# Designing a Minibinder Against a Bacterial Signal Peptide Protein

The target is a bacterial protein listed as SIGNAL peptide protein; the binder is a 65-residue miniprotein.

Target sequence: MRLIKIFVRLLLVSFSLNSFGEFKAEPTDIVGFWLSENKKGVVEIYPKGDAFEGKIVWVKDIYEGKADVKFDIHNPDKSKRKQPLIGLVNLKNFKFDGREWSGGTIYDPQKGKTYKAFMRLSKKDTMKLRGFIGISLFGRTEVWSRQKSATPDSYEKN

Starting binder sequence: DKGYPYDNNGNGEVDEYQYEVLSRLKSLDELYAYLRREKAPKELYPIAERMYKRAQKRKAAEAAQ

Predicted complex (target, then binder):
């Protein structure tokens, strides 16, 4: 059983060798602050048990003074709609397999929807996150950028 | 959920991930084997076929350069 799992994992790594994400990563390389592709939020990724999680730590509308707080108003669970977006755990249960952080989910508070996902690093500071329903072919890829802090680098000096 | 997010305008446009997966498939039979292995919903097979054809056309165009 254990030897078969190791062989299948090595085979899957070989099958997944493509140009999509070729940076040779270590498990903790995903840790840190990540600006979403649309630049409206920063997610802090951190270890949690044997996996990785992420929480929203910055929201553009709040930073720009367009709102004092933003809530999870589209959550399908009505009892959760008063949750602030800041501090919301939106990435859950990602595990590193030698190439990607997979097996997890991303919650999109703008749509109130949860997607299966995986993350790969194309560079140390560039992440490709693919969210999908069902199989990964039927999905969309976002490019997230590493930041030095919760506030995007474009608003900070150093 | 219906309306898988990845045919953005109903015309089978492929993103880079879809291209990497689909361009390596040598035939429609290989596409169907992939879809069965991944347990894709049958109602989405026509969309996947369109994506496959787009990927193969792109592959041929790149090879001609």
């Amino acid at each position: 059983m254990r030897l078969i799992k190791i062989f299948v994992r090595l085979l899957l790594v070989s099958f997944s060798l493509n140009s999509f994400g070729e940076f040779k990563a270590e498990p903790t390389d995903i840790v840190g602050f990540w600006l979403s592709e649309n630049k409206k939020g920063v997610v802090e990724i951190y270890p949690k048990g044997d996996a990785f999680e992420g929480k929203i730590v910055w929201v553009k509308d709040i930073y720009e003074g367009k709102a004092d707080v933003k809530f999870d108003i589209h959550n399908p669970d009505k009892s959760k709609r008063k949750q602030p977006l800041i501090g919301l755990v939106n990435l859950k249960n990602f595990k590193f397999d030698g190439r990607e952080w997979s097996g997890g989910t991303i919650y999109d508070p703008q749509k109130g929807k949860t997607y299966k996902a995986f993350m790969r690093l194309s560079k140390k500071d560039t992440m490709k996150l693919r969210g999908f329903i069902g199989i990964s072919l039927f999905g969309r890829t976002e490019v997230w950028s590493r930041q030095k802090s919760a506030t995007p680098d474009s608003y900070e000096k150093n | 959920d219906k309306g898988y997010p990845y045919d953005n305008n109903g015309n089978g446009e492929v993103d880079e991930y879809q291209y990497e997966v689909l361009s390596r498939l040598k035939s429609l039979d290989e596409l169907y084997a992939y879809l069965r292995r991944e347990k894709a919903p049958k109602e989405l097979y026509p969309i996947a076929e369109r994506m496959y054809k787009r990927a193969q056309k792109r592959k041929a165009a790149e090879a001609a350069q």

Structures and outcomes here are all computed: each effect is an interface score from a structure prediction model, with no experiment behind it.

## The helices and the loop before them

Round 1 makes three replacements: L22K on helix 1, Y34R on helix 2 and A40G in the loop after helix 2. The variant scores far below the incumbent, which stays. In the incumbent, binder L22 and Y34 both pack against target L137, while A40 rests on target I135. The variant settles into no reliable pose, so its new contacts cannot be read. Two positive charges probably suit a nonpolar leucine poorly, but the three changes cannot be separated.

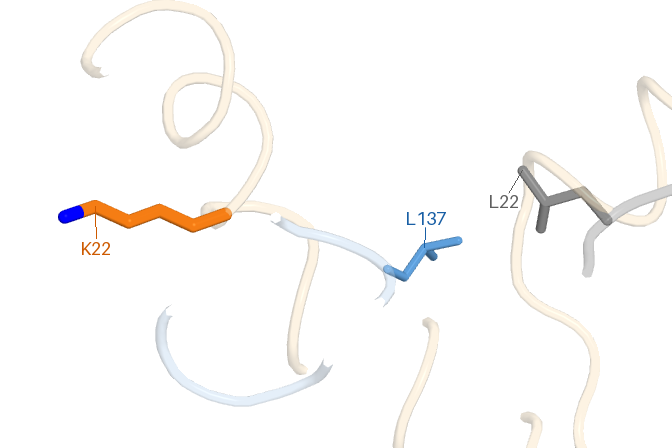
L22K beside target L137, with the old side chain in gray, the new one in orange and the target in blue, the variant laid onto the earlier design's pose. In every panel, a dashed line is a polar contact in that particular model; only those that persist from model to model count as bonds in the text.

Round 2 combines Y4R and Y6L in the N-terminal loop with L22D on helix 1 and A40V. The modelled interface deteriorates severely, and the incumbent is kept. Before the change, Y4 packs on target I133, Y6 on F138, L22 on L137 and A40 on I135. Again no trustworthy arrangement emerges. Charged side chains at positions 4 and 22 would face nonpolar target residues, a plausible but unisolated cause.

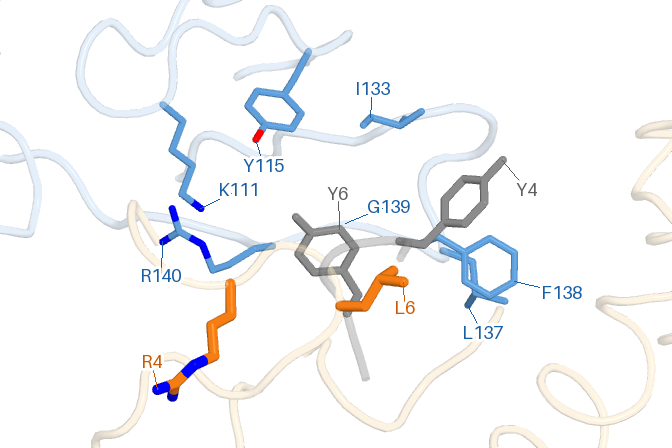
Y4R and Y6L near target Y115, I133, F138 and R140, with the variant laid onto the earlier design's pose.

Round 3 stays on helix 1 with Y17F, Q18W and R24F. The result is predicted to bind far more weakly, so nothing is carried forward. The incumbent's Y17 packs on target F118, R130 and S136 and hydrogen-bonds to S136. Q18 packs on L137, and its side chain bonds to that residue's backbone; R24 has no steady contact. The variant's pose is too uncertain to interpret. Phenylalanine lacks tyrosine's hydroxyl, so losing the S136 bond may contribute.

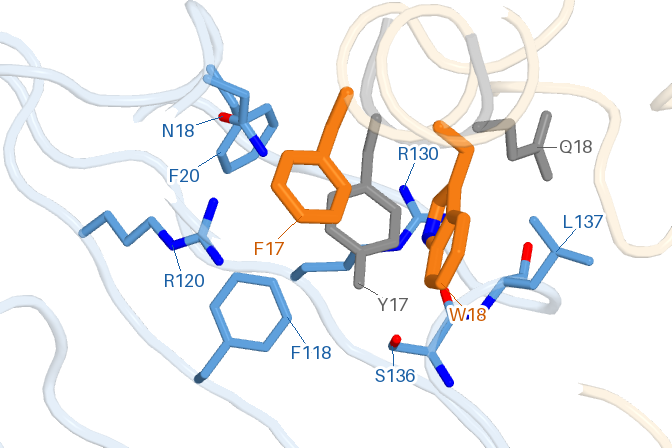
Y17F and Q18W near target F118, R130, S136 and L137, with the variant laid onto the earlier design's pose.

Round 4 pairs Y4F in the loop with V21I on helix 1 and L44F on helix 3. This variant scores above the incumbent and replaces it. F4 now packs on target Y115, G131, G139 and R140 instead of I133. I21 keeps its predecessor's contact with L137, and F44 holds F138 while adding I133. One blemish appears: binder D1 comes close to target E142, which has the same charge. Greater nonpolar bulk at positions 21 and 44 may help, though the gain belongs to the set.

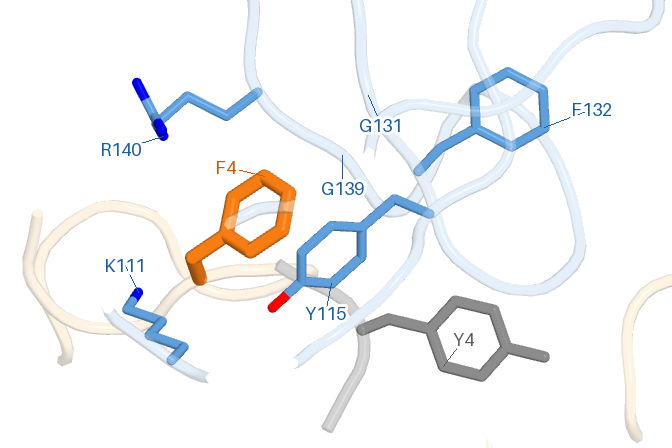
Y4F near target Y115, G131, G139 and R140, with the old binder laid onto the new pose.

## The loop from K2 to P9, and helix 1

Round 5 introduces K2R, N8G and N9P in the loop and Q18A on helix 1. The modelled interface improves, and all four replacements are carried forward. The pose shifts. N9 had no steady contact, whereas P9 packs on target Y115, I133, F138 and G139. G8 only grazes its surroundings, R2 lies near like-charged R140, and A18 gives up Q18's hydrogen bond for a light touch on R130 and L137. Elsewhere, Y6 gains packing on Y115, D7 forms a salt bridge with K111, and M51 reaches L137; D1 moves away from E142, and F4 loses G139. Nonpolar proline plausibly suits the I133 and F138 surface, but its share is unknown.

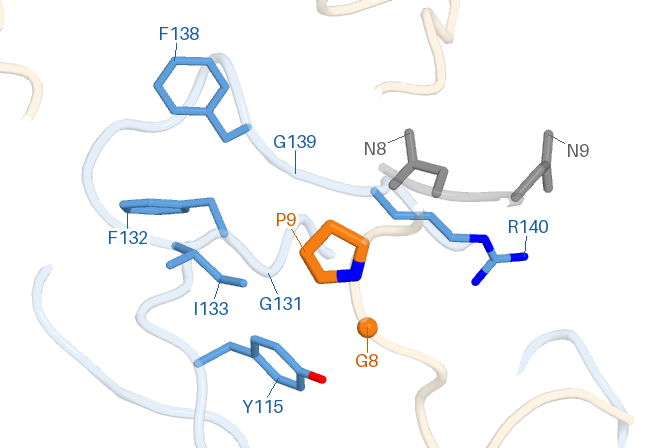
N9P and N8G near target Y115, I133, F138, G139 and R140, with the old binder laid onto the new pose.

Round 6 joins R2T in the loop to Y17V on helix 1. It is predicted to bind more weakly, and the incumbent remains. T2 leaves like-charged R140 and lightly touches target K40 and Q110. V17 packs on F20 and R130, but Y17's packing on F118 and S136 disappears, as does its hydrogen bond to S136. Valine is smaller and cannot hydrogen-bond through its side chain, a likely handicap here.

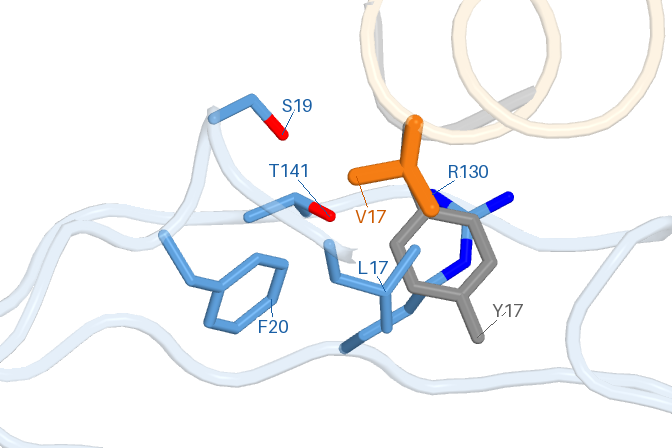
Y17V near target F20, R130 and T141, with the old binder laid onto the new pose.

Round 7 brings P9R in the loop and L22F on helix 1. The variant falls far below the incumbent, which stands. R9 keeps none of P9's packing on target Y115, I133, F138 and G139. F22 still packs on L137, yet the pose shifts, and the Y6 contact with Y115, the D7 salt bridge with K111 and the Y34 contact with L137 are all lost. Charged arginine probably fits this largely nonpolar surface less well than proline, although L22F may share the blame.

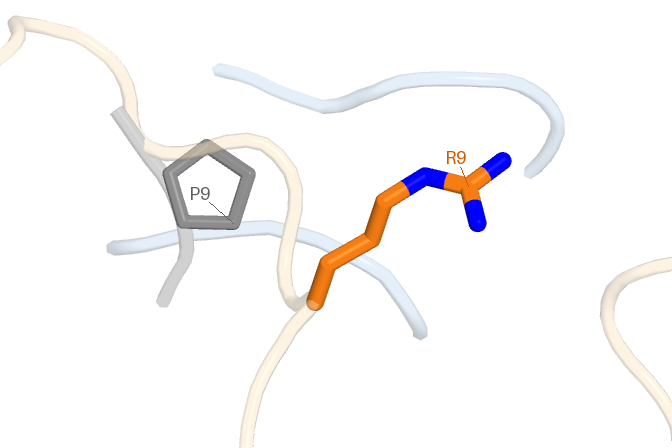
P9R, with the old binder laid onto the new pose; no target residue is close enough to be drawn.

## Helices 2 and 3 around I135 and L137

Round 8 tests I21Y on helix 1 with Y34W on helix 2. The modelled interface deteriorates by a wide margin, leaving the incumbent in place. W34 retains target L137 and even adds I135, so its own contacts do not explain the drop. Y21, however, loses I21's packing on L137, and the pose shifts. Tyrosine's greater size may be awkward at position 21.

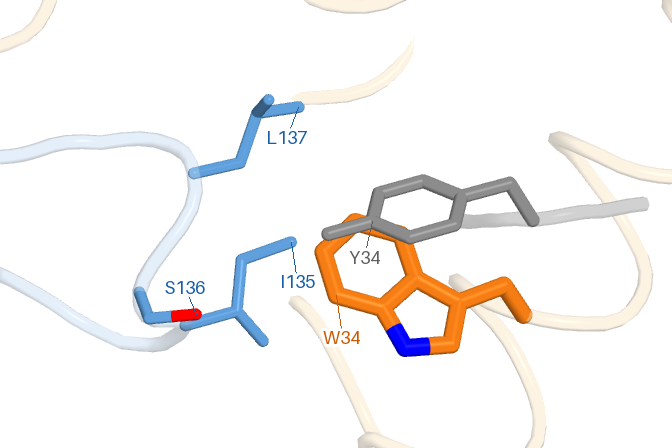
Y34W near target I135, S136 and L137.

Round 9 consists of E38Q on helix 2 and A48I on helix 3. The score is essentially unchanged, and the incumbent is retained. Q38 merely brushes target I135, where E38 packed. I48 packs on I135 rather than A48's partner, F138. F44 gains G134, while M51 loses L137. These small exchanges may offset one another.

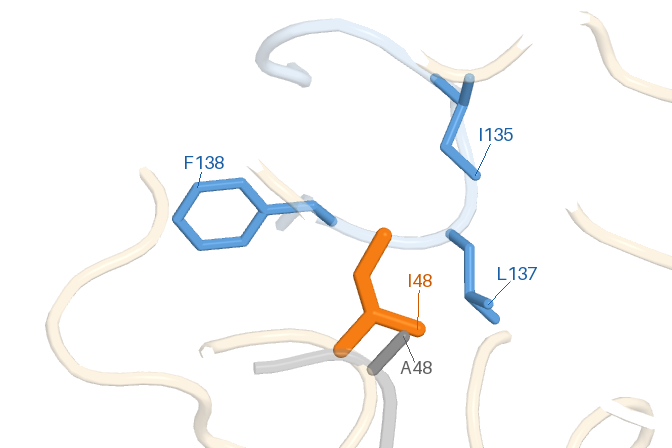
A48I near target I135, L137 and F138.

## The N-terminal loop at S36, N38 and D108

Round 10 places P5L in the loop and E38F on helix 2. It scores level with the incumbent, which is not displaced. P5 packs on target P109 and makes a backbone hydrogen bond to S36; L5 instead packs on G41 and I56, with a backbone bond to D108. F38 keeps E38's packing on I135. D1 and F4 gain backbone bonds to K111 and N38, and F4 also packs on P109. The contacts offer no clear reason why these additions bring no benefit.

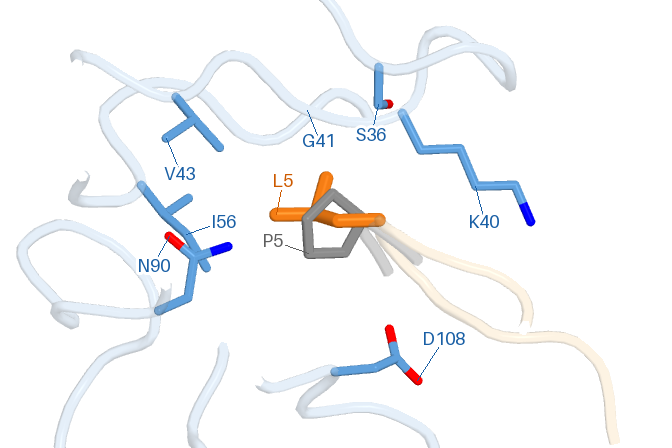
P5L near target S36, G41, I56 and D108.

Round 11 couples G3H in the loop with Y34E on helix 2. The prediction is far weaker binding, so the incumbent continues. G3's backbone hydrogen bond to target N38 vanishes, and H3 only skims D108 and E142. E34 has no steady contact where Y34 packed on L137. The pose shifts, and F44 loses I133. A negative charge is probably a poor partner for L137, but G3H changes too.

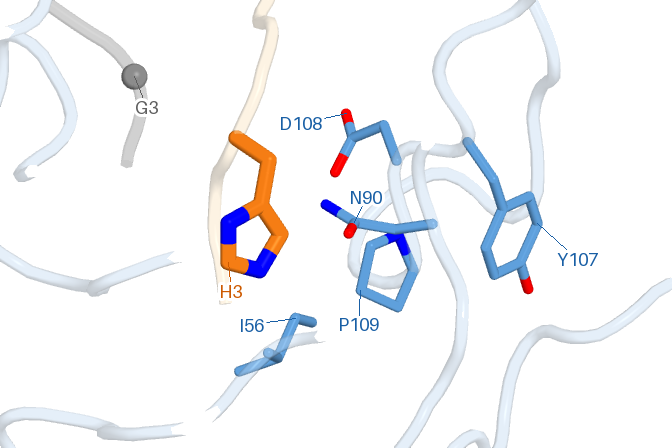
G3H near target I56, N90, D108 and P109, with the old binder laid onto the new pose.

Round 12 alters four neighbours in the loop: G3L, Y6F, D7G and G8N. There is no meaningful change in score, and the incumbent stays. L3 keeps the backbone bond to target N38 and adds packing on K40 and Q110. F6 preserves Y6's packing on I106, Y115, L129, G131 and E142, but loses the side-chain hydrogen bonds to the backbones of G131 and R140. G7 forfeits D7's salt bridge with K111, along with its unfavorable closeness to D108. N8 packs on F138. Removing that charge may cost and save in similar measure.

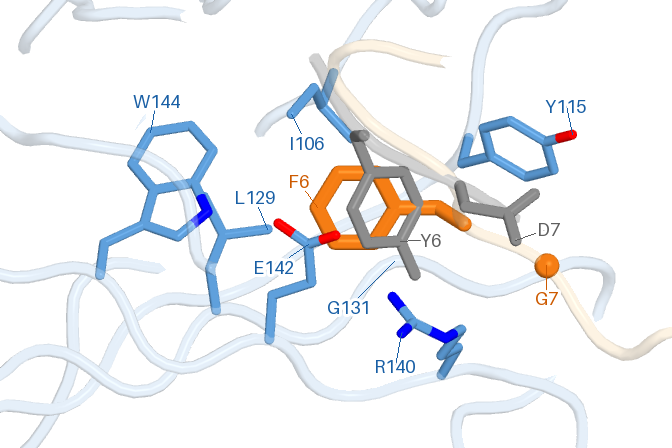
Y6F and D7G near target I106, Y115, L129, G131, R140 and E142, with the old binder laid onto the new pose.

## Position 7 and its charged neighbours

Round 13 makes D7Y in the loop, E38D and K39P at the end of helix 2, and M51F on helix 3. The variant scores far below the incumbent, which survives. Y7 loses the salt bridge with target K111 and the backbone bonds to R140 and E142, and only skims I133 and F138. D38 barely reaches I135, P39 has no steady contact, and F51 keeps F138 but not L137. With the pose shifted, F44 also loses I133 and A48 loses F138. Lost charge pairing at position 7 may matter, but no single culprit emerges.

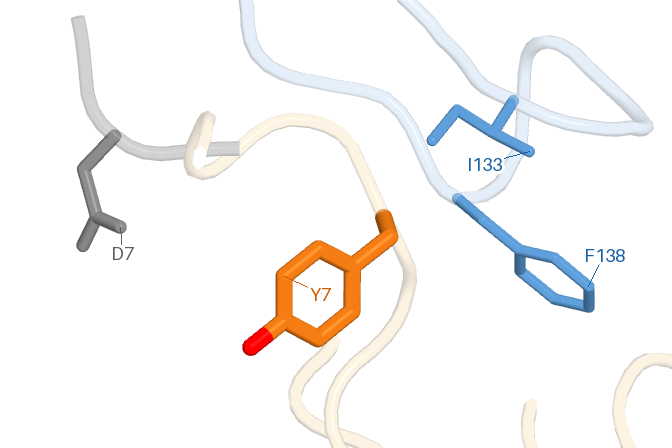
D7Y near target I133 and F138, with the old binder laid onto the new pose.

Round 14 returns to the loop with G3K, F4L, Y6F and D7G. The modelled interface is about as good as before, and the incumbent holds. K3 loses the backbone bond to target N38. L4 only brushes R140, whereas F4 packs on K40, G41, V59 and L85. F6 again keeps its packing without the hydrogen bonds, and G7 gives up the K111 salt bridge. The pose shifts: Y34 gains I135 and P41 gains G134, while I21 loses L137. Those gains may compensate, though the contacts do not settle it.

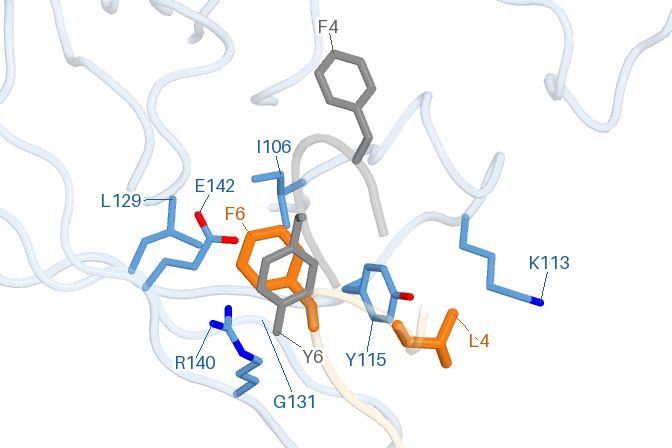
Y6F and F4L near target I106, Y115, L129, G131, R140 and E142, with the old binder laid onto the new pose.

Round 15 joins D7K in the loop to F44L on helix 3. The modelled interface improves, and this variant becomes the incumbent. K7 retains the backbone hydrogen bonds to target R140 and E142 and packs on R140 despite the like charge. It gives up the salt bridge with K111 but also escapes the repulsion near D108, which may tip the balance. L44 keeps both F44 contacts, I133 and F138. G3 gains a backbone bond to Q110, P5 packs on W144, and P41 packs on G134.

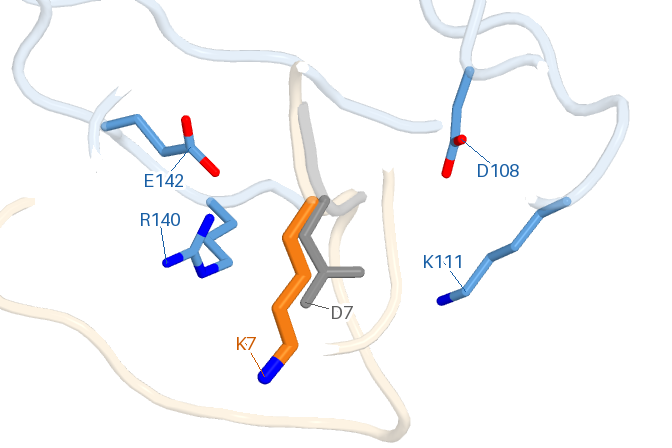
D7K near target D108, K111, R140 and E142.

Round 16 replaces three loop residues: Y6F, G8N and P9N. The variant is predicted to bind more weakly and is not adopted. F6 now packs only on target I133, losing Y6's previous packing and both hydrogen bonds. N9 has no steady contact, where P9 packed on Y115, I133, F138, G139 and R140. The pose shifts, and G3 loses its backbone bonds to N38 and Q110. Polar asparagine probably serves this surface less well than proline, though the three changes remain entangled.

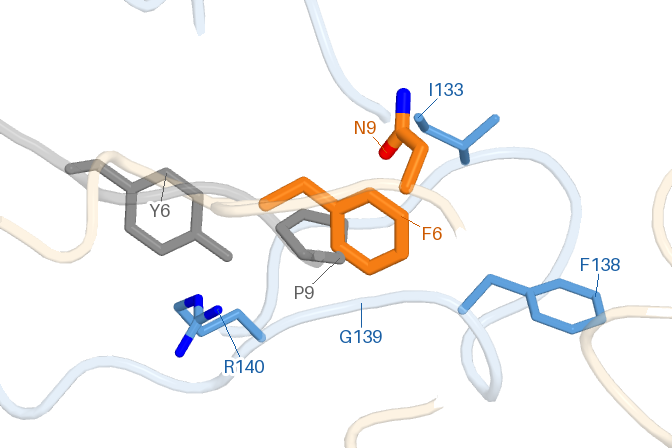
Y6F and P9N near target I133, F138, G139 and R140, with the old binder laid onto the new pose.

## The complete interface

The best design is the one adopted in round 15. Relative to the start it carries K2R, Y4F, D7K, N8G, N9P, Q18A and V21I, with position 44 back to its original leucine. It scores far above the starting design.

Final binder sequence: DRGFPYKGPGNGEVDEYAYEILSRLKSLDELYAYLRREKAPKELYPIAERMYKRAQKRKAAEAAQ

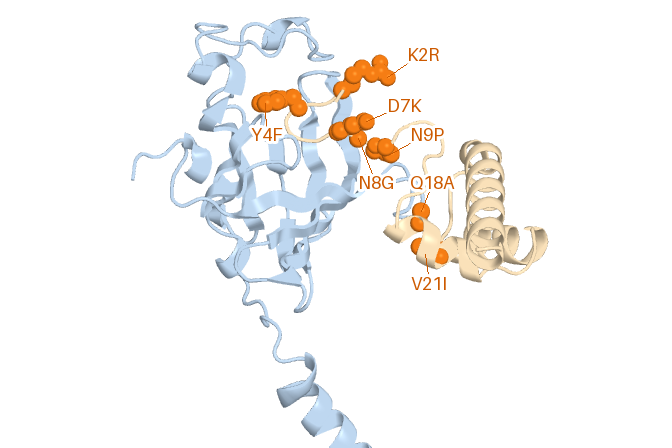
The whole final complex, target in pale blue and binder in pale orange, with side chains that differ from the start as orange spheres.

## What this target wants from a binder

The predictions favor a loop that lies along the target's strands and helices that cover its nonpolar I133 to F138 stretch. In the loop, position 4 suits a nonpolar side chain: phenylalanine is carried forward, leucine appears in a level variant, and arginine only in a failed group. Position 6 favors an aromatic ring; phenylalanine holds level twice but falls behind once, so the value of tyrosine's hydroxyl stays open. Position 9 favors compact, nonpolar proline, since both arginine and asparagine arrive with losses. At position 7, lysine is favored, glycine is tolerated, and tyrosine belongs to a much weaker set.

On the helices, Y17 is best kept, as phenylalanine and valine both accompany losses. Position 21 favors isoleucine over tyrosine, and positions 22 and 34 favor the original leucine and tyrosine. Charges facing L137 are best avoided, yet bulk is no cure: L22F and Y34W also sit in failed groups. Position 44 accepts leucine or phenylalanine, while positions 38 and 48 show some tolerance. Because every round changes several residues, these are preferences to test, not isolated effects.